Mutating a nanobody against 8-oxo-dGTP diphosphatase

The target is a bacterial 8-oxo-dGTP diphosphatase: MDHHHVAIALISRHGRWLVQQRRAGVPLAGSWEFPGGKVEAGESGATALLREVMEEVGMAVTIDRALPPLTHDYADRRVTLHPFVCTATDAPVACEGQLLRWVTAEELANLEIPAANRALLSHLQAGEGAR

The starting nanobody, numbered sequentially along its chain, is: QVQLVESGGGLVQPGRSLRLSCAASGYTGNFPLMAWYRQAPGKQRELVASININGNTFYADSVKGRFTISRDNGKNTVYLQMNSLKPEDTAVYYCNVGSRKYWGQGTQVTVSS

Predicted structure:
């Protein structure tokens, strides 16, 4: 069984979180996800996060903290998500032509998101306080 | 068809500087993100620096403070100013646009006594 490590960025601004929609023609097209990507060999999760966020949404983020990893088993692979809470002041750019949205935790709960990512919903409001 | 032309590589002594440039053609408009990658022999290609259309930048830790990426949107050109070069900076440097979609042929940078 293949095991993938994926860094994801929980980027917040004014009580909202940045999400992107998977494009047509890729697996899970039309679902929403946080910016991020696979951690490469010899790369830390933090470095992978910063690299992938710049590549996908063109932002230079500050990592505020790491959240505990979340592992999900699909039929053909294991995926461990490495979530990082981030802030940034610059505007996102759709570097891959994808749709971008700023959503509240409530709005996100009502979007189609991958099963592995649903475990993160509790962190978006419970750990934030007043944002 | 998108084409990328790199220039500015060469052989230099440690502590010296080089300036790489990469001109992109065959694309209408400006790329949202332009980047420099490098690949040393026997190693994987790694991101060195990137810059978005608004001028926001990312640098690998190994080059932060020594390298500066910039772009000229009027010319669809990206630059890499490499100061205080070290032997470990020796690599083929590749220009990239389109989120790893389009690549130049690479330019060799060798830092050696």
């Amino acid at each position: 069984m293949d095991h993938h490590h994926v860094a994801i960025a929980l980027i917040s601004r004014h009580g909202r979180w940045l999400v992107q929609q998977r494009r047509a023609g890729v697996p899970l097209a039309g679902s929403w996800e946080f910016p991020g990507g696979k951690v490469e060999a010899g790369e830390s999760g933090a470095t992978a996060l910063l690299r992938e966020v710049m590549e996908e949404v063109g932002m230079a983020v500050t990592i505020d903290r790491a959240l505990p990893p979340l592992t999900h088993d699909y039929a053909d692979r294991r995926v461990t998500l490495h979530p990082f809470v981030c802030t940034a002041t610059d505007a996102p750019v759709a570097c891959e032509g994808q749709l971008l949205r700023w959503v509240t935790a409530e709005e996100l709960a009502n979007l189609e998101i991958p099963a592995a990512n649903r475990a993160l919903l509790s962190h978006l409001q419970a750990g934030e306080g007043a944002r | 068809q998108v084409q990328l032309v790199e220039s500015g590589g060469g052989l230099v002594q440690p502590g010296r500087s080089l300036r790489l440039s990469c001109a992109a053609s065959g694309y209408t408009g400006n790329f949202p993100l332009m980047a420099w990658y490098r690949q040393a022999p026997g190693k994987q290609r790694e991101l060195v620096a990137s810059i978005n259309i608004n001028g926001n930048t990312f640098y690998a830790d190994s080059v932060k403070g020594r390298f500066t990426i910039s772009r000229d949107n009027g010319k669809n050109t990206v630059y890499l100013q490499m100061n205080s070069l070290k032997p470990e900076d020796t690599a083929v440097y590749y220009c990239n646009v389109g989120s790893r979609k389009y690549w130049g042929q690479g330019t060799q940078v060798t830092v050696s006594s």

All structures and binding effects described here come from computation rather than measurement.

How would mutating the binder's Asn54 to Tyr change its engagement with the target? It is predicted to weaken it. The mutation puts a large aromatic ring in place of a small amide in CDR2. Neither version settles into a reliable position on the target, so no contact explains the drop, and the starting design remains the current lead.

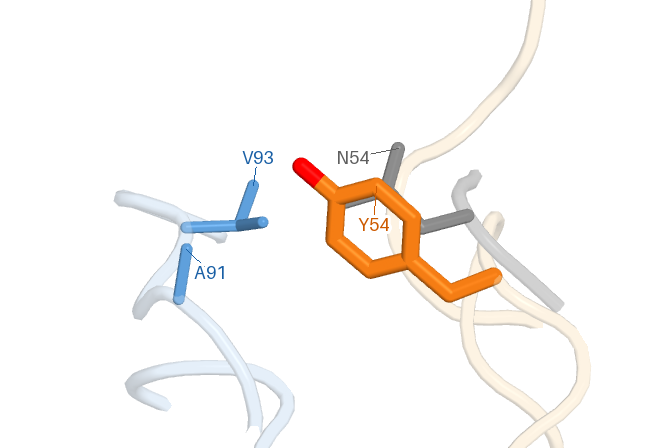
Asn54 to Tyr near the target's Ala91 and Val93, with the old side chain in gray, the new one in orange and target residues in blue. Dashes in these pictures mark polar contacts in a single prediction; the discussion ignores those that don't recur across predictions.

Does a candidate with Asn54 to Thr and Arg100 to Ile retain, exceed or fall short of the current lead's binding? It is predicted to fall short. CDR2 gains a branched polar residue and CDR3 loses a positive charge, but the placement is still too uncertain to blame either. Both are dropped.

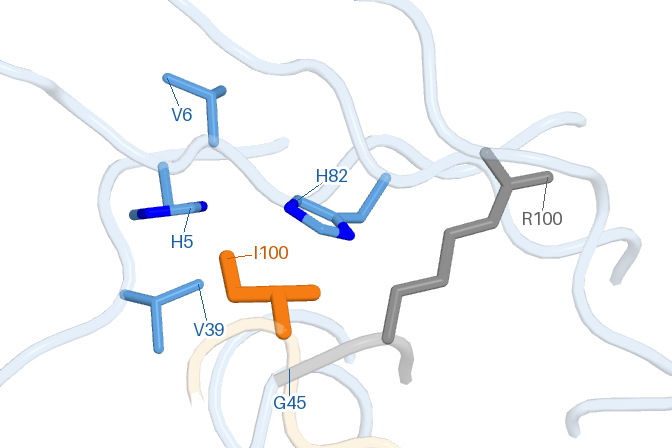
Arg100 to Ile, with the old binder laid onto the new pose, near the target's His5, Val6, Val39, Gly45 and His82.

Would Ser50 to Asn with Asn54 to Arg bind better or worse than the current lead? Neither; predicted binding is about the same. These larger, still polar CDR2 side chains leave the binder without a dependable pose, and the lead stays.

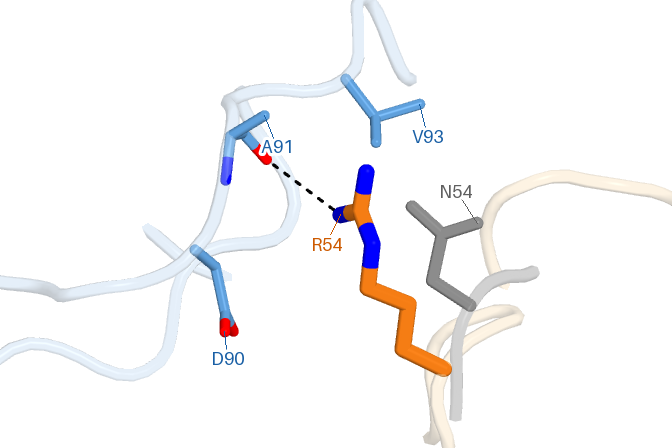
Asn54 to Arg near the target's Asp90, Ala91 and Val93.

Is the binder a weaker or stronger partner with Phe58 to Val? Far stronger, the prediction says. A defined interface appears, with Val58 of CDR2 resting against the target's helical Leu50 and Met54. A nonpolar side chain suits these greasy neighbors, and the compact valine may be easier to seat among the binder's present residues. This candidate becomes the current lead.

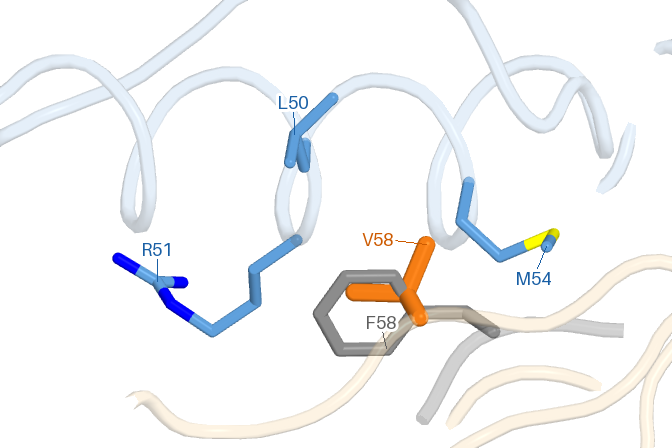
Phe58 to Val beside the target's Leu50, Arg51 and Met54.

Does Ser99 to Val leave binding unchanged? Yes, essentially, in the model. This CDR3 residue moves from the target's Cys95 to its Glu55, while the binder's Leu33 and Arg100 lose their packing against Glu55. The contacts seem merely reshuffled, and Ser99 stays.

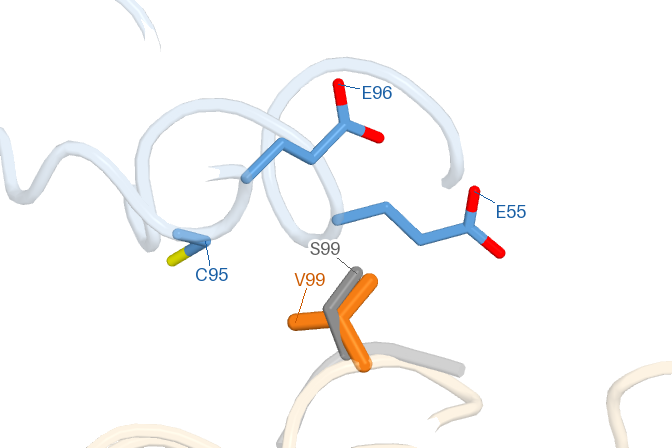
Ser99 to Val near the target's Glu55, Cys95 and Glu96.

What would Pro32 to Lys together with Ser99 to Val do to engagement? They are expected to weaken it. Val99 again shifts to the target's Glu55, which gains a hydrogen bond from the binder's Tyr37 but loses the packing of Arg100. In CDR1, Lys32 lies against the target's Val93, as proline did. Since Val99 alone is neutral, suspicion falls on the lysine, whose charge may sit poorly by a nonpolar residue. Neither mutation is kept.

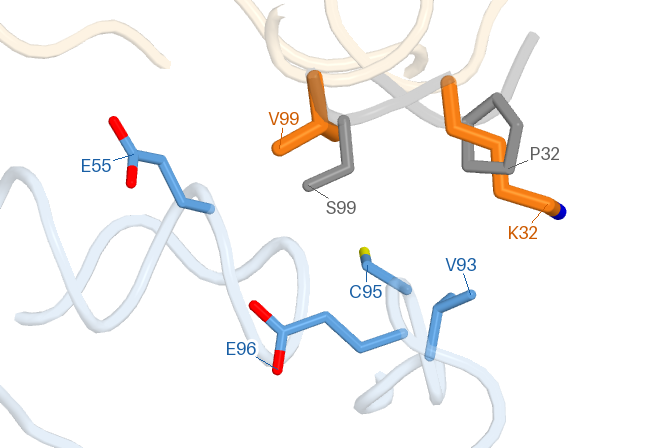
Pro32 to Lys and Ser99 to Val near the target's Glu55, Val93, Cys95 and Glu96.

Does Ser50 to Glu match, beat or fall short of the current lead? Its predicted binding falls far short. The binder's Ser50 only grazes the target's Met54, yet with glutamate there the pose becomes unreliable. A negative charge beside hydrophobic Met54 and acidic Glu55 is a plausible cause, and the serine stays.

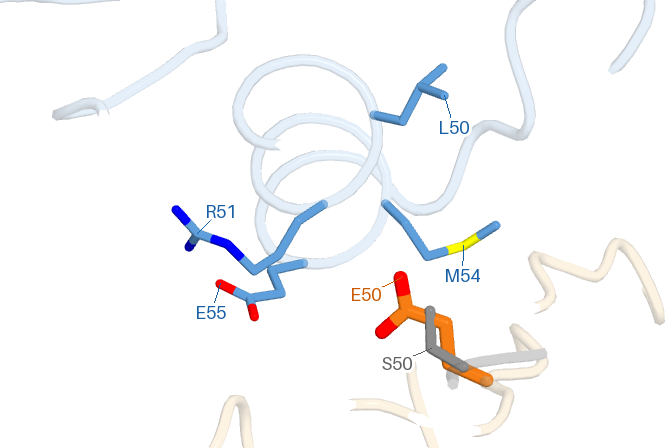
Ser50 to Glu near the target's Leu50, Arg51, Met54 and Glu55.

Would Val58 to Tyr make the binder bind better or worse? Much worse, by prediction. Valine's fit against the target's Leu50 and Met54 gives way to an uncertain placement. Tyrosine's polar hydroxyl may be unwelcome there, or its ring may not fit alongside the binder's present residues. The lead keeps Val58.

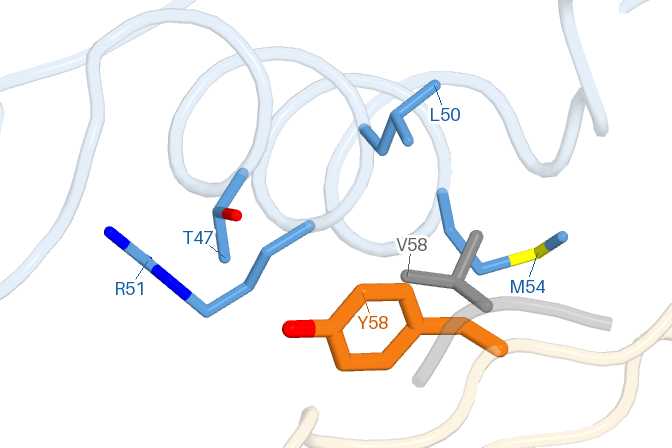
Val58 to Tyr near the target's Thr47, Leu50, Arg51 and Met54.

Is a candidate with Asn54 to Arg and Asn56 to Asp a weaker or stronger partner? Far weaker, it appears from the model. In the lead, both CDR2 asparagines hydrogen-bond to the target's Asp90, and Asn56 also leans on its Ala60. The candidate has no trustworthy pose. Asp56 could repel Asp90, and Arg54 may be too long to replace the original bond, but their effects cannot be separated. Both are discarded.

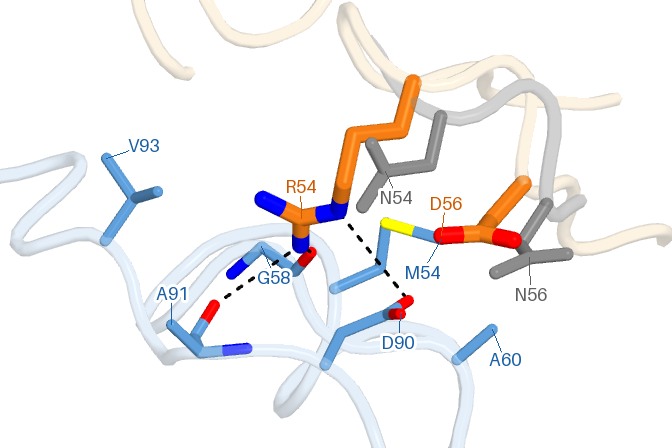
Asn54 to Arg and Asn56 to Asp near the target's Met54, Gly58, Ala60, Asp90, Ala91 and Val93.

Do Ser50 to Ile and Tyr59 to Phe leave binding unchanged? No, predicted binding goes up. Ile50 fills in against the target's Met54 and Glu55, where serine hardly reached, and Phe59 brushes the target's Thr47, whereas tyrosine had no lasting contact. The binder's Leu33 now meets Cys95, its Val58 reaches Arg51 and its Asp61 hydrogen-bonds to the backbone of Ser44, although its Arg100 stops packing against Glu55. Better nonpolar coverage of the target helix is a likely reason, though neither CDR2 mutation is tested alone. Both enter the current lead.

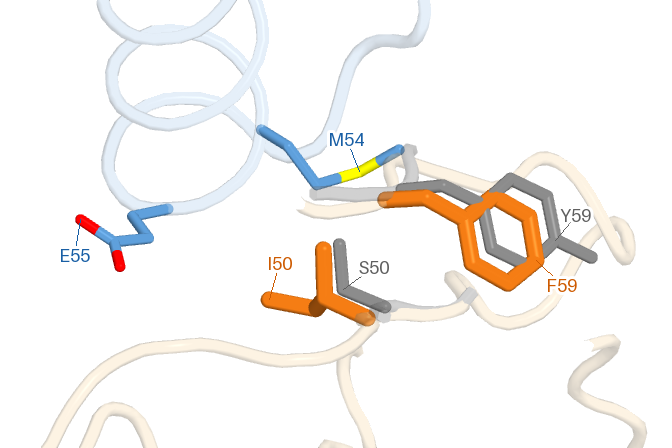
Ser50 to Ile and Tyr59 to Phe, with the target's Met54 and Glu55.

How would Pro32 to Leu with Asn52 to Ser change engagement? They are predicted to weaken it greatly. Leu32 reaches the target's Val93 and Cys95, where this lead's proline has no stable contact. In CDR2, however, Asn52 lies against the target's Met54 and hydrogen-bonds to Asp90 and the Gly58 backbone, while the shorter serine only skims Met54 and Gly58. The binder's Asn54, Val58 and Asp61 also lose their links to Asp90, Arg51 and Ser44, respectively. New bonds from its Asn56 to the Gly58 backbone and its Arg100 to Glu40 apparently cannot compensate in this combination, so the lead stands.

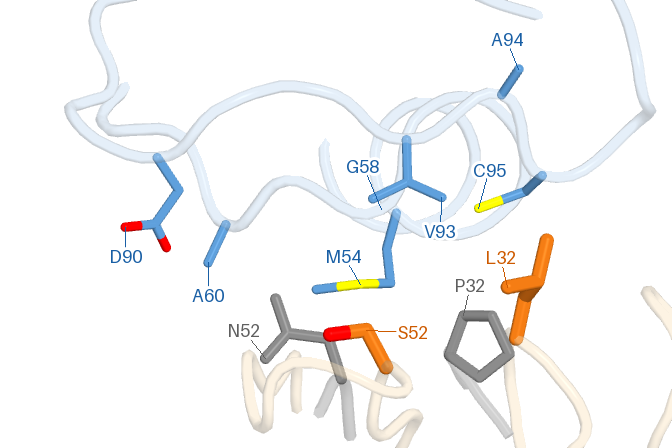
Pro32 to Leu and Asn52 to Ser near the target's Met54, Gly58, Ala60, Asp90, Val93 and Cys95.

Does Asn52 to Ser with Val58 to Phe retain, exceed or fall short of the current lead's binding? It exceeds it, according to the prediction. Ser52 again gives up asparagine's hydrogen bonds, but nestles against the target's Gly58. The binder's Phe58 covers Leu50, Arg51 and Met54 as valine did and extends to Thr47. Its Pro32, Ile53 and Asn56 gain packing with the target's Cys95, Val93 and Met54, respectively, while its Asn54 loses Asp90 and its Asp61 loses Ser44 and Thr47. Broader packing seems to outweigh the lost bonds. Phe58 is the starting residue, so its value evidently depends on its surroundings, which now include Ile50, Ser52 and Phe59. This candidate becomes the current lead.

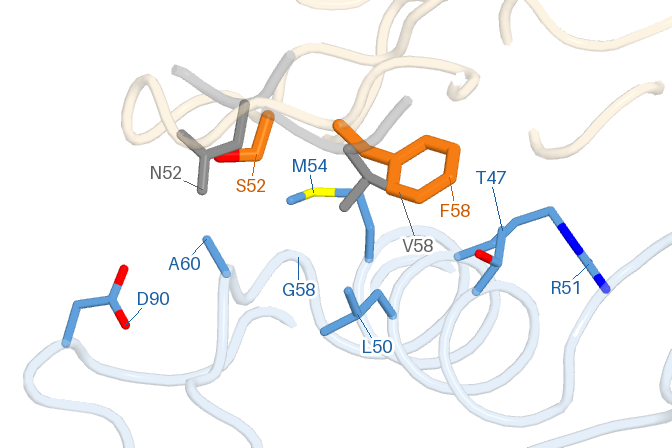
Asn52 to Ser and Val58 to Phe near the target's Thr47, Leu50, Arg51, Met54, Gly58, Ala60 and Asp90.

Would Pro32 to Leu with Ser99 to Val bind better or worse? Neither; the model puts it about level with the lead. Leu32 keeps proline's contact with the target's Cys95 and adds Val93, but the binder's Ile53 loses Val93, which looks like an even trade. Val99 only grazes the target's Glu55, while serine also brushes Cys95 and Glu96. Neither mutation is adopted.

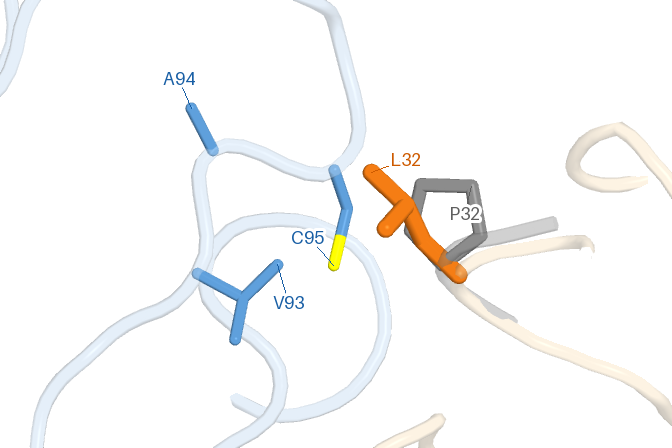
Pro32 to Leu near the target's Val93, Ala94 and Cys95.

Is the binder a weaker or stronger partner with Gly29 to Glu and Ser99 to Val? Apparently neither, as modelled. Position 29 in CDR1 makes no persistent contact with either residue, and Val99 just skims the target's Glu55 and Cys95. The binder's Arg100 no longer sits close to the like-charged target Arg51, with no evident benefit. Both mutated positions seem peripheral, and the lead is unchanged.

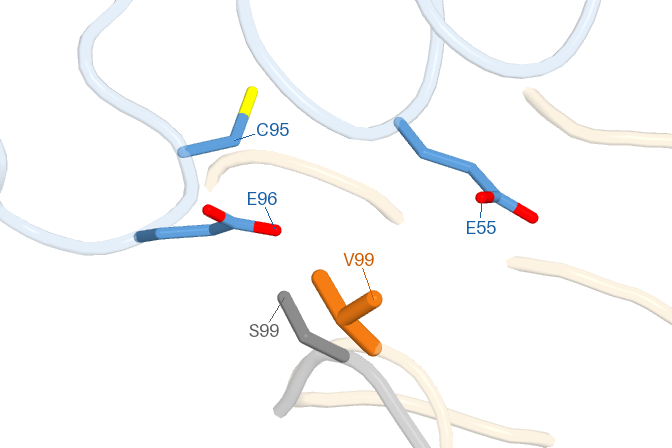
Ser99 to Val near the target's Glu55, Cys95 and Glu96.

Do Ile53 to Tyr and Asn56 to Trp leave binding unchanged? No, predicted binding drops steeply. In the lead's CDR2, Ile53 rests on the target's Val93, while Asn56 sits against Met54 and Ala60 and hydrogen-bonds to Asp90 and the Gly58 backbone. With the aromatic replacements, no reliable pose remains. The rings may crowd this loop, and tryptophan is unlikely to reproduce the amide's bonds, though either mutation could be responsible. Both are dropped.

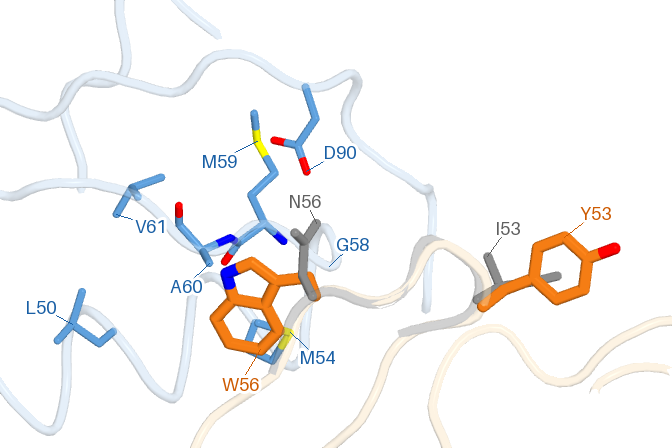
Ile53 to Tyr and Asn56 to Trp, laid onto the earlier design's pose, near the target's Leu50, Met54, Gly58, Ala60 and Asp90.

The best design overall carries Ser50 to Ile, Asn52 to Ser and Tyr59 to Phe, with position 58 back at Phe. It has a confidently modelled interface and is predicted to bind far better than the start: QVQLVESGGGLVQPGRSLRLSCAASGYTGNFPLMAWYRQAPGKQRELVAIISINGNTFFADSVKGRFTISRDNGKNTVYLQMNSLKPEDTAVYYCNVGSRKYWGQGTQVTVSS

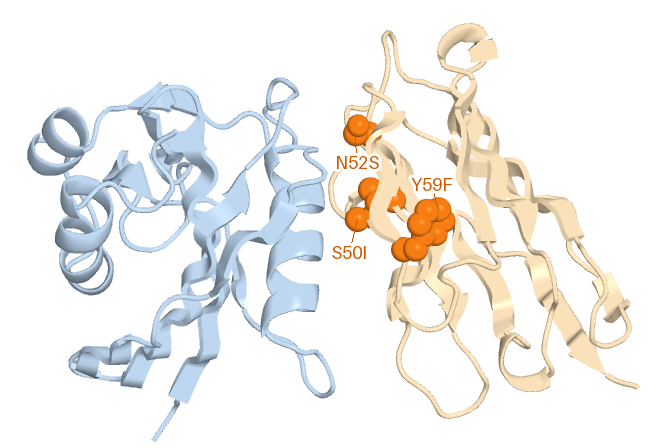
The whole final complex, with the target in pale blue, the binder in pale orange and side chains that differ from the start as orange spheres.

The predictions favor nonpolar coverage of the target helix around Met54. The binder's Phe58 spans Thr47, Leu50, Arg51 and Met54, its Ile50 and Leu33 also close on Met54, and its framework Leu47 rests against Arg51. On the target's neighboring loops, they favor the binder's small Ser52 against Gly58 when paired with Phe58, and an amide at binder position 56 to bond with Asp90 and the Gly58 backbone. The binder's Ile53 and Pro32 add nonpolar contact with Val93 and Cys95, and its Arg100 forms a salt bridge with Glu55 despite lying near Arg51.

In the binder, the predictions argue against Glu50, Tyr58 and probably Lys32, and against pairing Arg54 with Asp56 or Tyr53 with Trp56. The mutations tried at positions 29 and 99 offer little. The choices at 52 and 58 are best judged together with their neighbors, since the same side chain appears in both favored and disfavored designs.